A binder for this site has to cover greasy and aromatic side chains while accommodating the acids and bases scattered among them, on a surface made mostly of loops and helix. The target is a DUF3303 domain-containing protein from Alicyclobacillus, and the binder is a nanobody. All structures and outcomes here are computed from predicted complexes, and none is measured.

Target sequence: MLFHVTARHDIDNCGMYNDEVRQALQEFLPTMPSRCQELDVKVHFAVAGHPDHVFYLLVEADDLTAICTLLCEVPMKQEFDIKPVRRVDRTNAIG

Starting nanobody: QVKLQESGGGLVQPGGSLRLSCASSVPLSSFDAHGWYRQAPGKQRELVAGILSDGDTHYADSVKGRFTISRDDAKNTVFLQMNSLTTEDTAVYYCNAMIFEDFQFLRYWGQGTQVTVSS

Modelled complex:
């Protein structure tokens, strides 16, 4: 099942301007592939929205609890919006 | 190689103004964020001002209302306008650029420019 994640943080918790958050992220992020494998979570993409201090992710898991566990381990104060989604692009119809 | 070069530092009296420039050897759009940091003698380097690729800005509380960061993408240059300077603003000012790539923060630094505020 696919889920879309919106992860918002304020500027005081942004890794671009908060050295403590950036250092914690630099230690955590290399472990994320192994943690995703342990939780059976697949990250299809992760992108940053610079104007809004936001990350957008498309993730796949059988269990929403696994996604919540993964996201809460990220060492940055954030708010999450997690929605079940389905793919609607039929390859050749859009590009 | 990415190279950042600061200019515009010098000696100024309290209440005076300076404008710092940071010339980039590559387009500013190559980075996610730009900033100015400063380091006074015996202190740690601290963030002064930051500007994102969309123009969103962030300032340290100690400089809000006095300093203005800006960018000119056509000239590959980031600026820091410093007004109402005090002796507490005396420091080496460093230009910084940052990119978040492959889940890592990559930082690039200039050599620094001295700002001295003295009566």

Residues are numbered sequentially along each chain, not by an antibody scheme. Every mutation is in the binder, and each design is built on and compared with the running best, initially the starting nanobody.

Problem: What is your best estimate of whether Arg107Glu, in CDR3, strengthens, weakens or preserves binding?

Solution: It strengthens binding, by this estimate. The binder's Arg107 lies against the target's Arg22, putting like charges together. Glutamate keeps that packing, forms a salt bridge with Arg22 and hydrogen-bonds to the target's Gln26. Turning repulsion into attraction probably outweighs the new proximity to the target's acidic Asp19. This design becomes the running best.

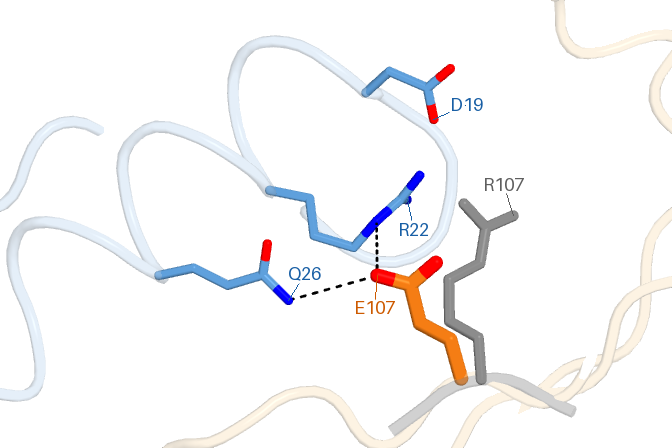
Arg107Glu beside the target's Asp19, Arg22 and Gln26, with the old side chain gray, the new one orange and target residues blue. Each close-up shows one of several predicted models, with close polar atoms joined by dashes; a bond that most other predictions lack is treated as absent in the text.

Problem: Does the binder bind better with Ile51Met and His58Lys in CDR2, plus Met98Leu and Ile99Arg in CDR3?

Solution: Yes, predicted binding is better. Lys58 keeps histidine's packing on the target's Ile11 and Tyr17 and adds a salt bridge to its Asp12. Leu98 rests on the target's Met16 and Arg22 as methionine did, Met51 still only grazes the target, and Arg99 makes no lasting contact. Elsewhere, the binder's Asp56 gains a backbone hydrogen bond with the target's Tyr17, while its Asp32 loses its hold on Met16 and His50. The salt bridge is a plausible contributor, but no mutation is isolated. All four carry forward.

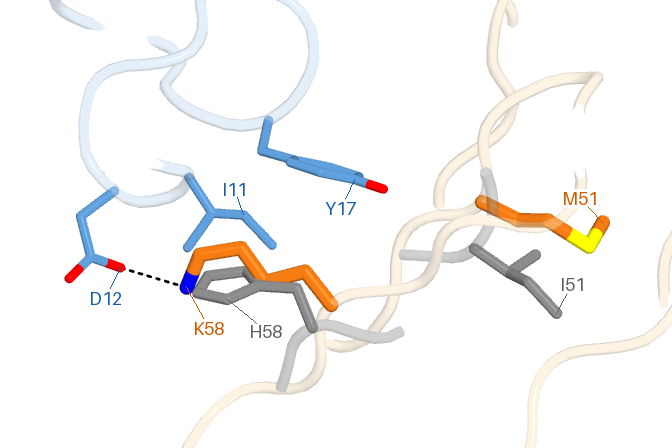
His58Lys and Ile51Met with the target's Ile11, Asp12 and Tyr17.

Problem: How does binding shift, if at all, with Gly50Val, Lys58Ser, Phe105Tyr and Glu107Pro?

Solution: It shifts far downward in the prediction, which finds no reliable binding arrangement. Serine and proline cannot make the salt bridges to the target's Asp12 and Arg22. Valine adds bulk near its Tyr17, and tyrosine adds a hydroxyl to a well-packed CDR3 ring. The lost charge pairs are suspects, though the blame cannot be divided. The running best stands.

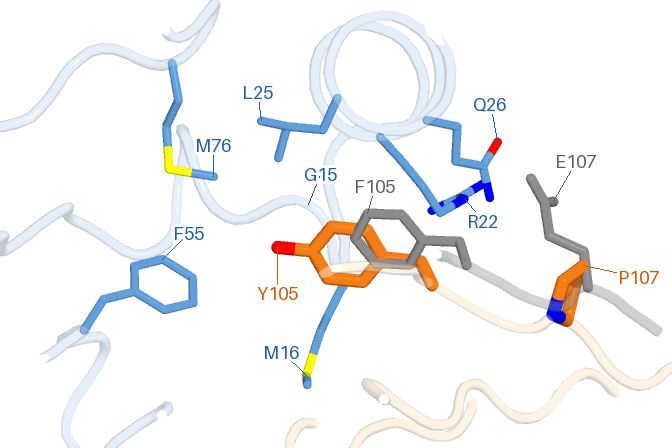
Phe105Tyr and Glu107Pro near the target's Met16, Arg22, Leu25 and Gln26.

Problem: Would you say the binder attaches better after Glu107Asp?

Solution: No, it is predicted to attach far less well, with no dependable placement on the target. Aspartate keeps the charge but is one methylene shorter. Glutamate's length presumably lets it lie along the target's Arg22 and also reach Gln26, so charge alone seems insufficient. Glu107 stays.

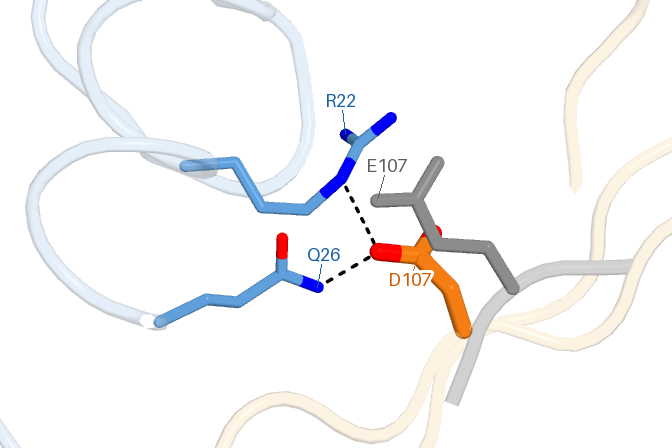
Glu107Asp with the target's Arg22 and Gln26.

Problem: Is Asp32Leu, in CDR1, expected to enhance or reduce affinity?

Solution: It is expected to reduce it greatly. Asp32 only brushes the target's Met16, and leucine might seem a natural partner for methionine, yet the model can no longer place the binder confidently. That faint contact does not explain the loss; perhaps the loop needs a small polar residue here. The mutation is dropped.

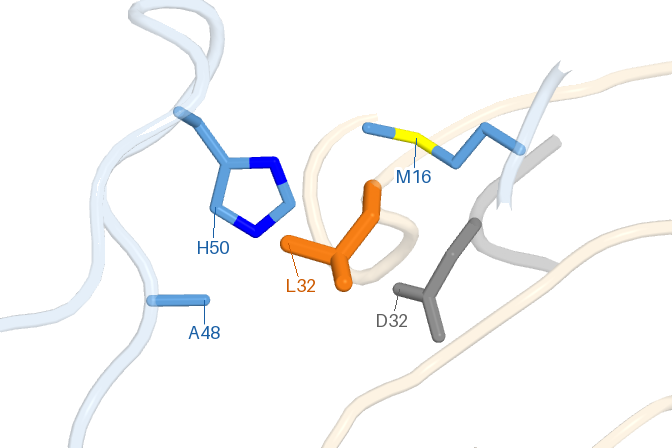
Asp32Leu near the target's Met16, Ala48 and His50.

Problem: Would you estimate that Asn96Asp, at the base of CDR3, strengthens, weakens or preserves binding?

Solution: It weakens binding sharply, by this estimate. Both side chains merely skim the target's Arg22, so the added charge gains no salt bridge. The binder's Phe100 also loses its packing on the target's Leu29. A disturbed CDR3 is possible, but the contacts hardly account for so large a fall. Asn96 stays.

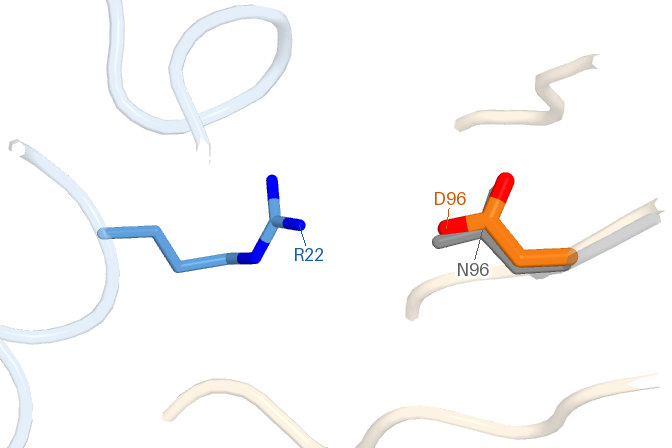
Asn96Asp with the target's Arg22.

Problem: Does the binder bind better with Asp32Asn in CDR1, plus Leu52Ile and Ser53Thr in CDR2?

Solution: Yes, far better, according to the prediction. Asn32 now packs on the target's Met16. Ile52 keeps leucine's contacts with Met16 and Tyr17, trades the target's His50 for Pro51, and adds a backbone hydrogen bond with Tyr17. Thr53 makes a backbone hydrogen bond with His50, where serine had no steady partner. The binder's Asp56 gains packing on the target's His53, although it and Asp54 give up packing around Pro51. Isoleucine and threonine branch close to the backbone and may steady CDR2, but the credit belongs to the group. This is the new running best.

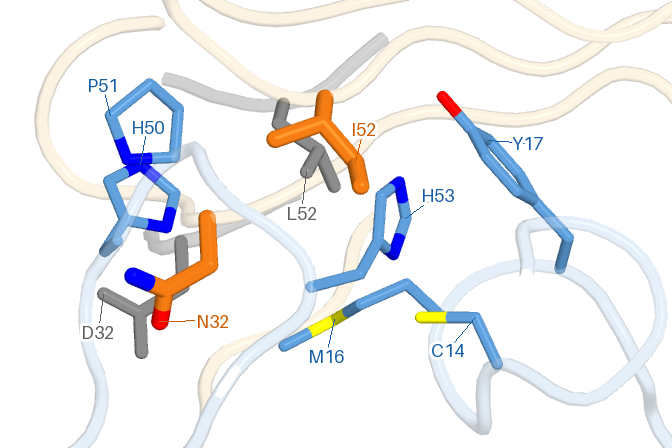
Leu52Ile and Asp32Asn with the target's Met16, Tyr17, His50 and Pro51.

Problem: Which way, if any, does binding shift with Asn32His, Gly50Tyr, Asp54Glu and Asp56Asn?

Solution: It shifts steeply downward in the model, leaving no credible complex. Rings replace small residues near the target's Met16 and Tyr17, and position 54 lengthens near its Pro51. Asparagine also removes the charge from Asp56, which hydrogen-bonds to the target's Tyr17 and His53. Crowding or altered hydrogen bonding could be responsible. None of these is kept.

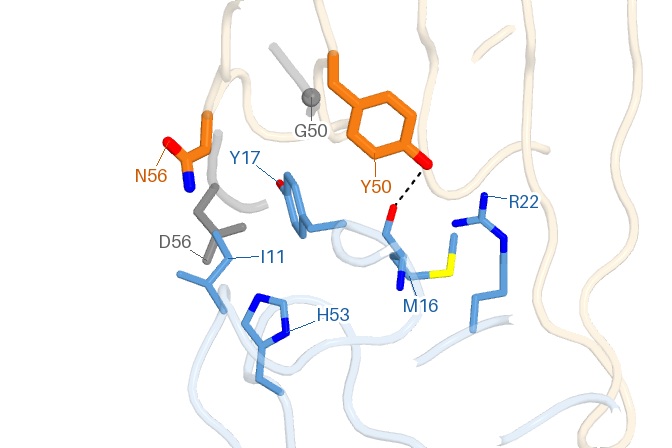
Asp56Asn and Gly50Tyr near the target's Met16, Tyr17 and His53.

Problem: After Asp102Asn, in CDR3, does the binder attach better than before?

Solution: No, it is predicted to attach about as before. Neither residue keeps a contact with the target, which probably explains why the charge matters little. The running best is unchanged.

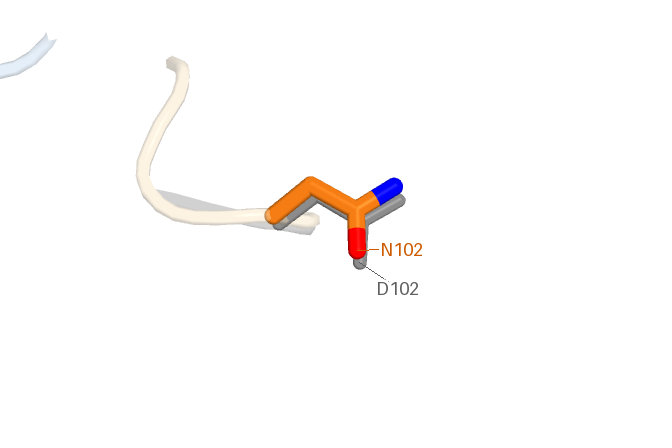
Asp102Asn, with no target residue close enough to be drawn.

Problem: Are Asp56Glu, Lys58Ala, Leu98Ile and Phe103Asn together expected to enhance or reduce affinity?

Solution: They are expected to reduce it heavily, and no trustworthy arrangement emerges. Alanine cannot bridge to the target's Asp12, and asparagine replaces a ring packed on its Leu29 and Ala46. Glutamate lengthens a hydrogen-bonding side chain, while isoleucine moves a branch beside the target's Met16. Any of these could hurt, and the design is set aside.

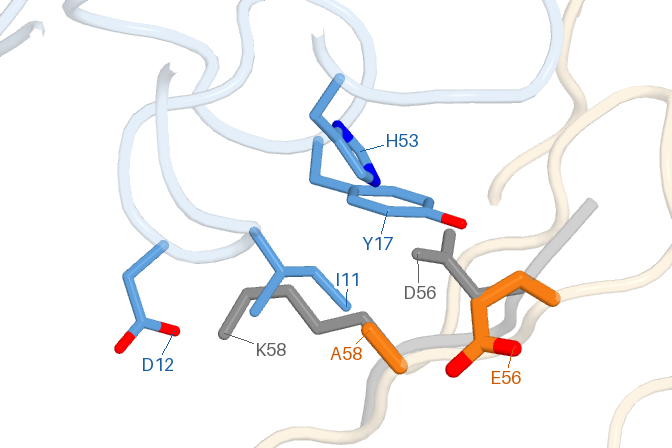
Asp56Glu and Lys58Ala, laid onto the earlier design's pose, with the target's Ile11, Asp12, Tyr17 and His53.

Problem: By your estimate, do Lys58Tyr, Glu101Thr, Gln104Val and Phe105Trp strengthen, weaken or preserve binding?

Solution: They weaken it greatly, by this estimate, and the binder's position becomes uncertain. Its Glu101 and Gln104 have no regular target partners, so suspicion falls more on the other mutations. Tyrosine gives up the charge pair with the target's Asp12, and tryptophan may overfill the space along its Gly15, Met16, Arg22, Leu25 and Gln26. The running best holds.

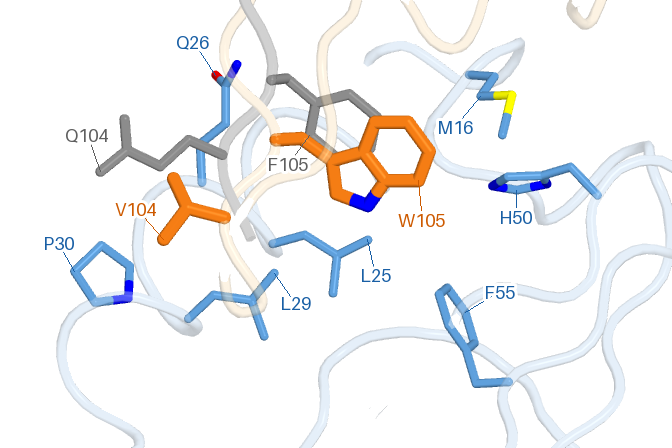
Phe105Trp and Gln104Val near the target's Met16, Leu25, Gln26 and Leu29.

Problem: Does the binder bind better with Ser30Asp, Asp102Asn and Phe103Met?

Solution: No, about the same in the prediction. Binder positions 30 and 102 have no stable contacts before or after. Met103 only grazes the target's Leu29, Met32 and Ala46, where phenylalanine packed on Leu29 and Ala46, and the binder's Phe100 loses contact with the target's Met16. This edge of the interface appears to tolerate a looser nonpolar fit. The mutations are not adopted.

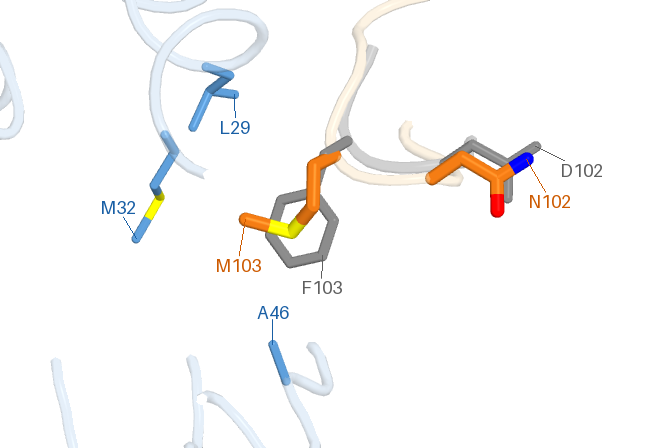
Phe103Met and Asp102Asn, with the target's Leu29, Met32 and Ala46.

Problem: How does binding shift, if at all, with Phe105Tyr alone?

Solution: It does not shift appreciably in the model. Tyrosine keeps the packing on the target's Gly15, Met16, Arg22, Leu25 and Gln26, and the backbone hydrogen bond with Gln26. The hydroxyl seems to fit without adding anything. This suggests that the earlier design containing Phe105Tyr suffered from its other mutations, although the background differs. Phe105 stays.

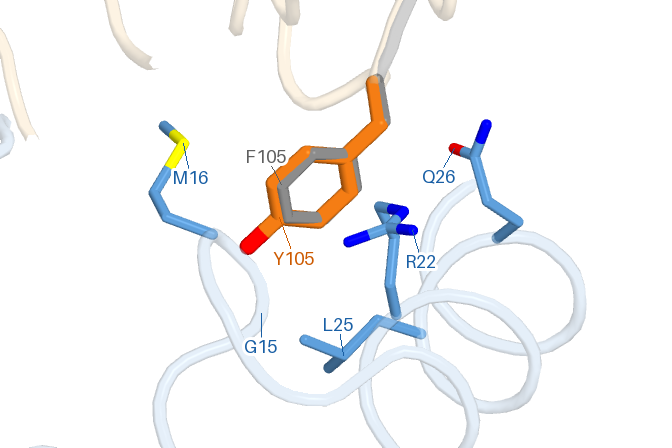
Phe105Tyr with the target's Gly15, Met16, Arg22, Leu25 and Gln26.

Problem: Would you say the binder attaches better after Thr57Phe, in CDR2?

Solution: No, it is predicted to attach less well. Like threonine, the ring makes only glancing contact with the target's Ile11 and Tyr17. Meanwhile the binder's Ile52 loses its packing on the target's Pro51, and Thr53 its backbone hydrogen bond with His50. The extra bulk may displace the loop for no return. Thr57 is retained.

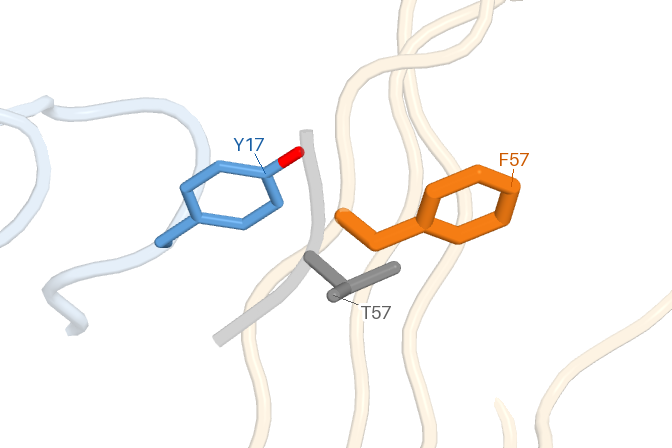
Thr57Phe beside the target's Tyr17.

Problem: Is Phe100Trp, in CDR3, expected to enhance or reduce affinity?

Solution: It is expected to reduce it. Tryptophan packs on the same target residues, Met16, Leu29 and Phe55. The binder's Ile52 gains contact with the target's His50, but Thr53 loses its backbone hydrogen bond there. The larger ring may nudge the neighbouring interface out of position. Phe100 remains.

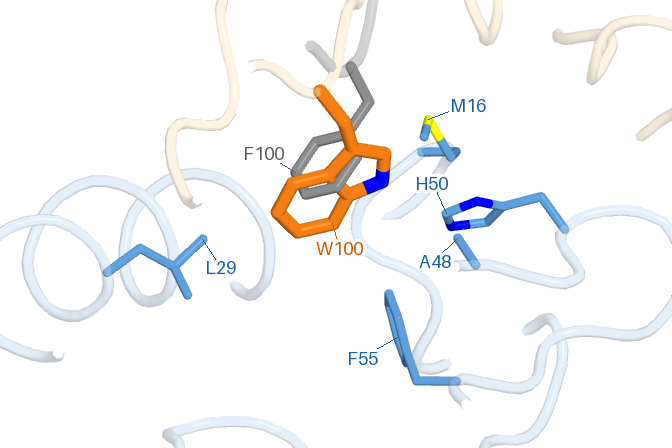
Phe100Trp with the target's Met16, Leu29, His50 and Phe55.

Problem: Would you estimate that Asp56Tyr, Thr57Ser, Lys58Trp and Phe100His strengthen, weaken or preserve binding?

Solution: They weaken it severely, by this estimate, with no convincing fit to the target. Large rings replace the CDR2 charges that engage the target's Asp12, Tyr17 and His53, and serine trims the residue between them. Histidine brings polarity to the greasy patch at the target's Leu29 and Phe55. The individual costs are unknown, and nothing carries forward.

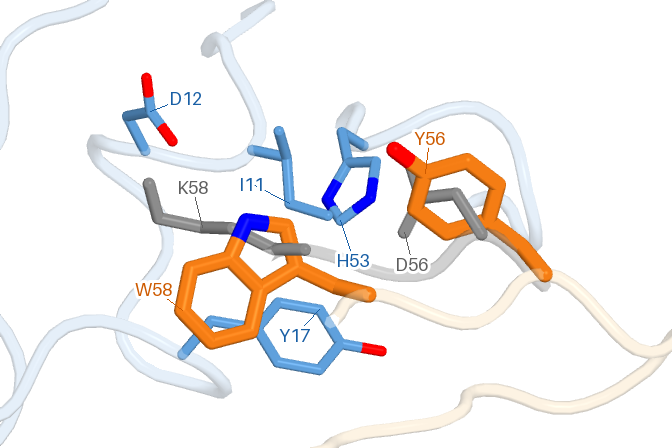
Asp56Tyr and Lys58Trp with the target's Ile11, Asp12, Tyr17 and His53.

Problem: Does the binder bind better with Gly50Lys, at the start of CDR2?

Solution: No, predicted binding is far worse. Lysine packs on the target's Tyr17, which glycine scarcely reaches, but brings positive charge near its Arg22. The binder's framework Tyr37 gains contact with the target's Asp19, while Arg45 loses its salt bridge there. The binder's Leu47 packing and Ile52 backbone hydrogen bond with Tyr17 also disappear. Since the designs with valine or tyrosine here also fare badly, albeit alongside other mutations, crowding may matter as well as charge. Gly50 stays.

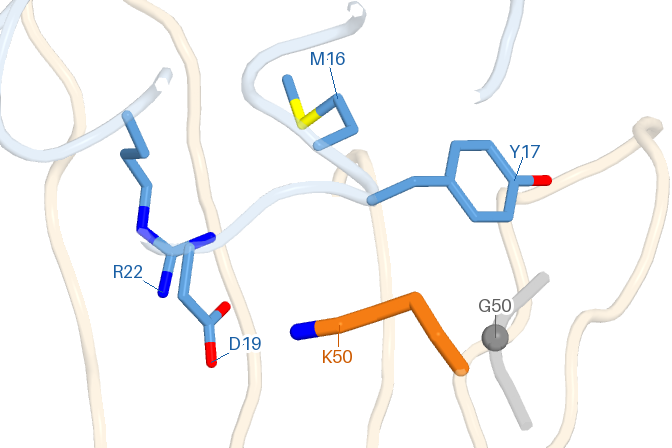
Gly50Lys with the target's Met16, Tyr17, Asp19 and Arg22.

Problem: Which way, if any, does binding shift with Ile52Tyr, in CDR2?

Solution: It shifts far downward in the prediction. Tyrosine retains the contacts with the target's Met16 and Tyr17 and reaches Cys14 and His53 in place of Pro51. However, the binder's Asp56 loses hydrogen bonds to Tyr17 and His53, and Thr53 loses its bond with the target's His50. The ring probably disrupts a polar network worth more than the new contacts. Ile52 is kept.

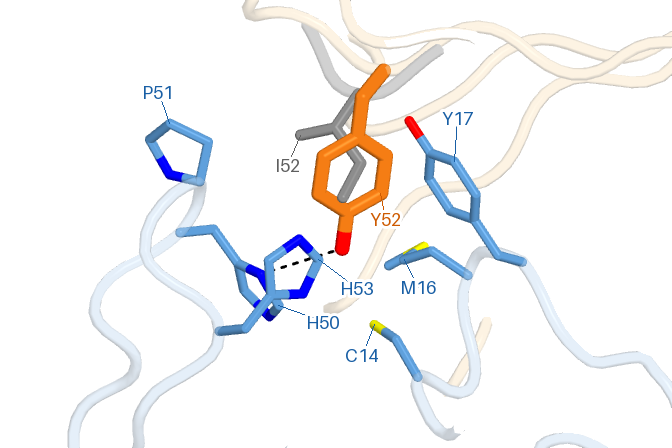
Ile52Tyr with the target's Cys14, Met16, Tyr17, His50, Pro51 and His53.

Problem: After Asn32Trp, Gly50Tyr and Asp56Trp, does the binder attach better than before?

Solution: No, it is predicted to attach much less well, and the model settles on no reliable complex. Each mutation puts a large ring in place of a small residue near the target's Met16 or Tyr17, and the Asp56 carboxylate is lost. Overcrowding is a reasonable inference, though no single cause is isolated. The running best stands.

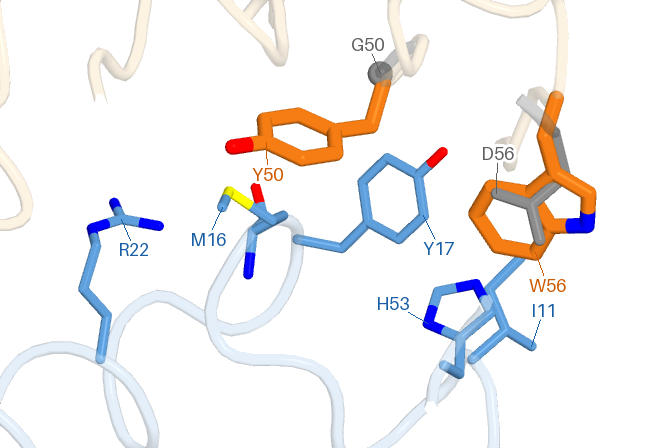
Asp56Trp and Gly50Tyr, laid onto the earlier design's pose, with the target's Met16, Tyr17 and His53.

The best design overall is therefore the one completed by Asp32Asn, Leu52Ile and Ser53Thr, which also carries Ile51Met, His58Lys, Met98Leu, Ile99Arg and Arg107Glu. Its interface is modelled confidently, and its predicted binding is far better than the starting nanobody's.

Final sequence: QVKLQESGGGLVQPGGSLRLSCASSVPLSSFNAHGWYRQAPGKQRELVAGMITDGDTKYADSVKGRFTISRDDAKNTVFLQMNSLTTEDTAVYYCNALRFEDFQFLEYWGQGTQVTVSS

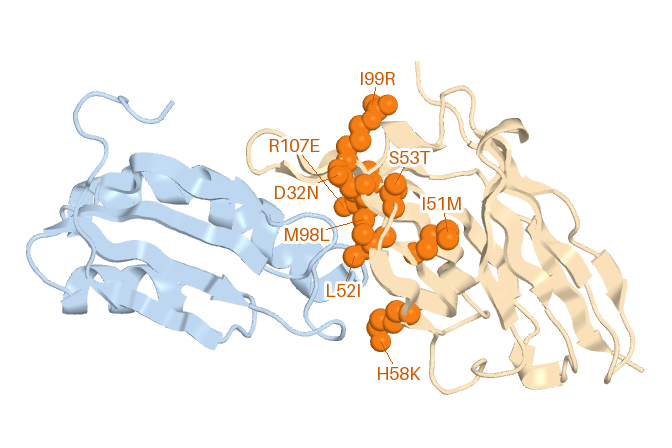
The whole final complex, with the target pale blue, the binder pale orange and side chains that differ from the start as orange spheres.

The predictions favor a close nonpolar fit around the target's Met16, Tyr17 and Leu29, supplied by the binder's Leu47, Ile52, Leu98, Phe100, Phe103 and Phe105. Position 100 prefers phenylalanine to tryptophan, while 105 accepts tyrosine and 103 appears to accept methionine.

Around that core, they favor complementary charges with enough reach: the binder's Glu107 for the target's Arg22, Lys58 for Asp12, and Arg45 for Asp19. They also favor a CDR2 in which Ile52, Thr53 and Asp56 keep their hydrogen bonds with the target's Tyr17, His50 and His53, along with glycine at binder position 50 and asparagine at 32 and 96.

The changes to avoid, by these predictions, are positive charge near the target's Arg22, a shortened acid at binder position 107, a new acid at 96, leucine at 32, and bulky side chains at 50, 52 or 57.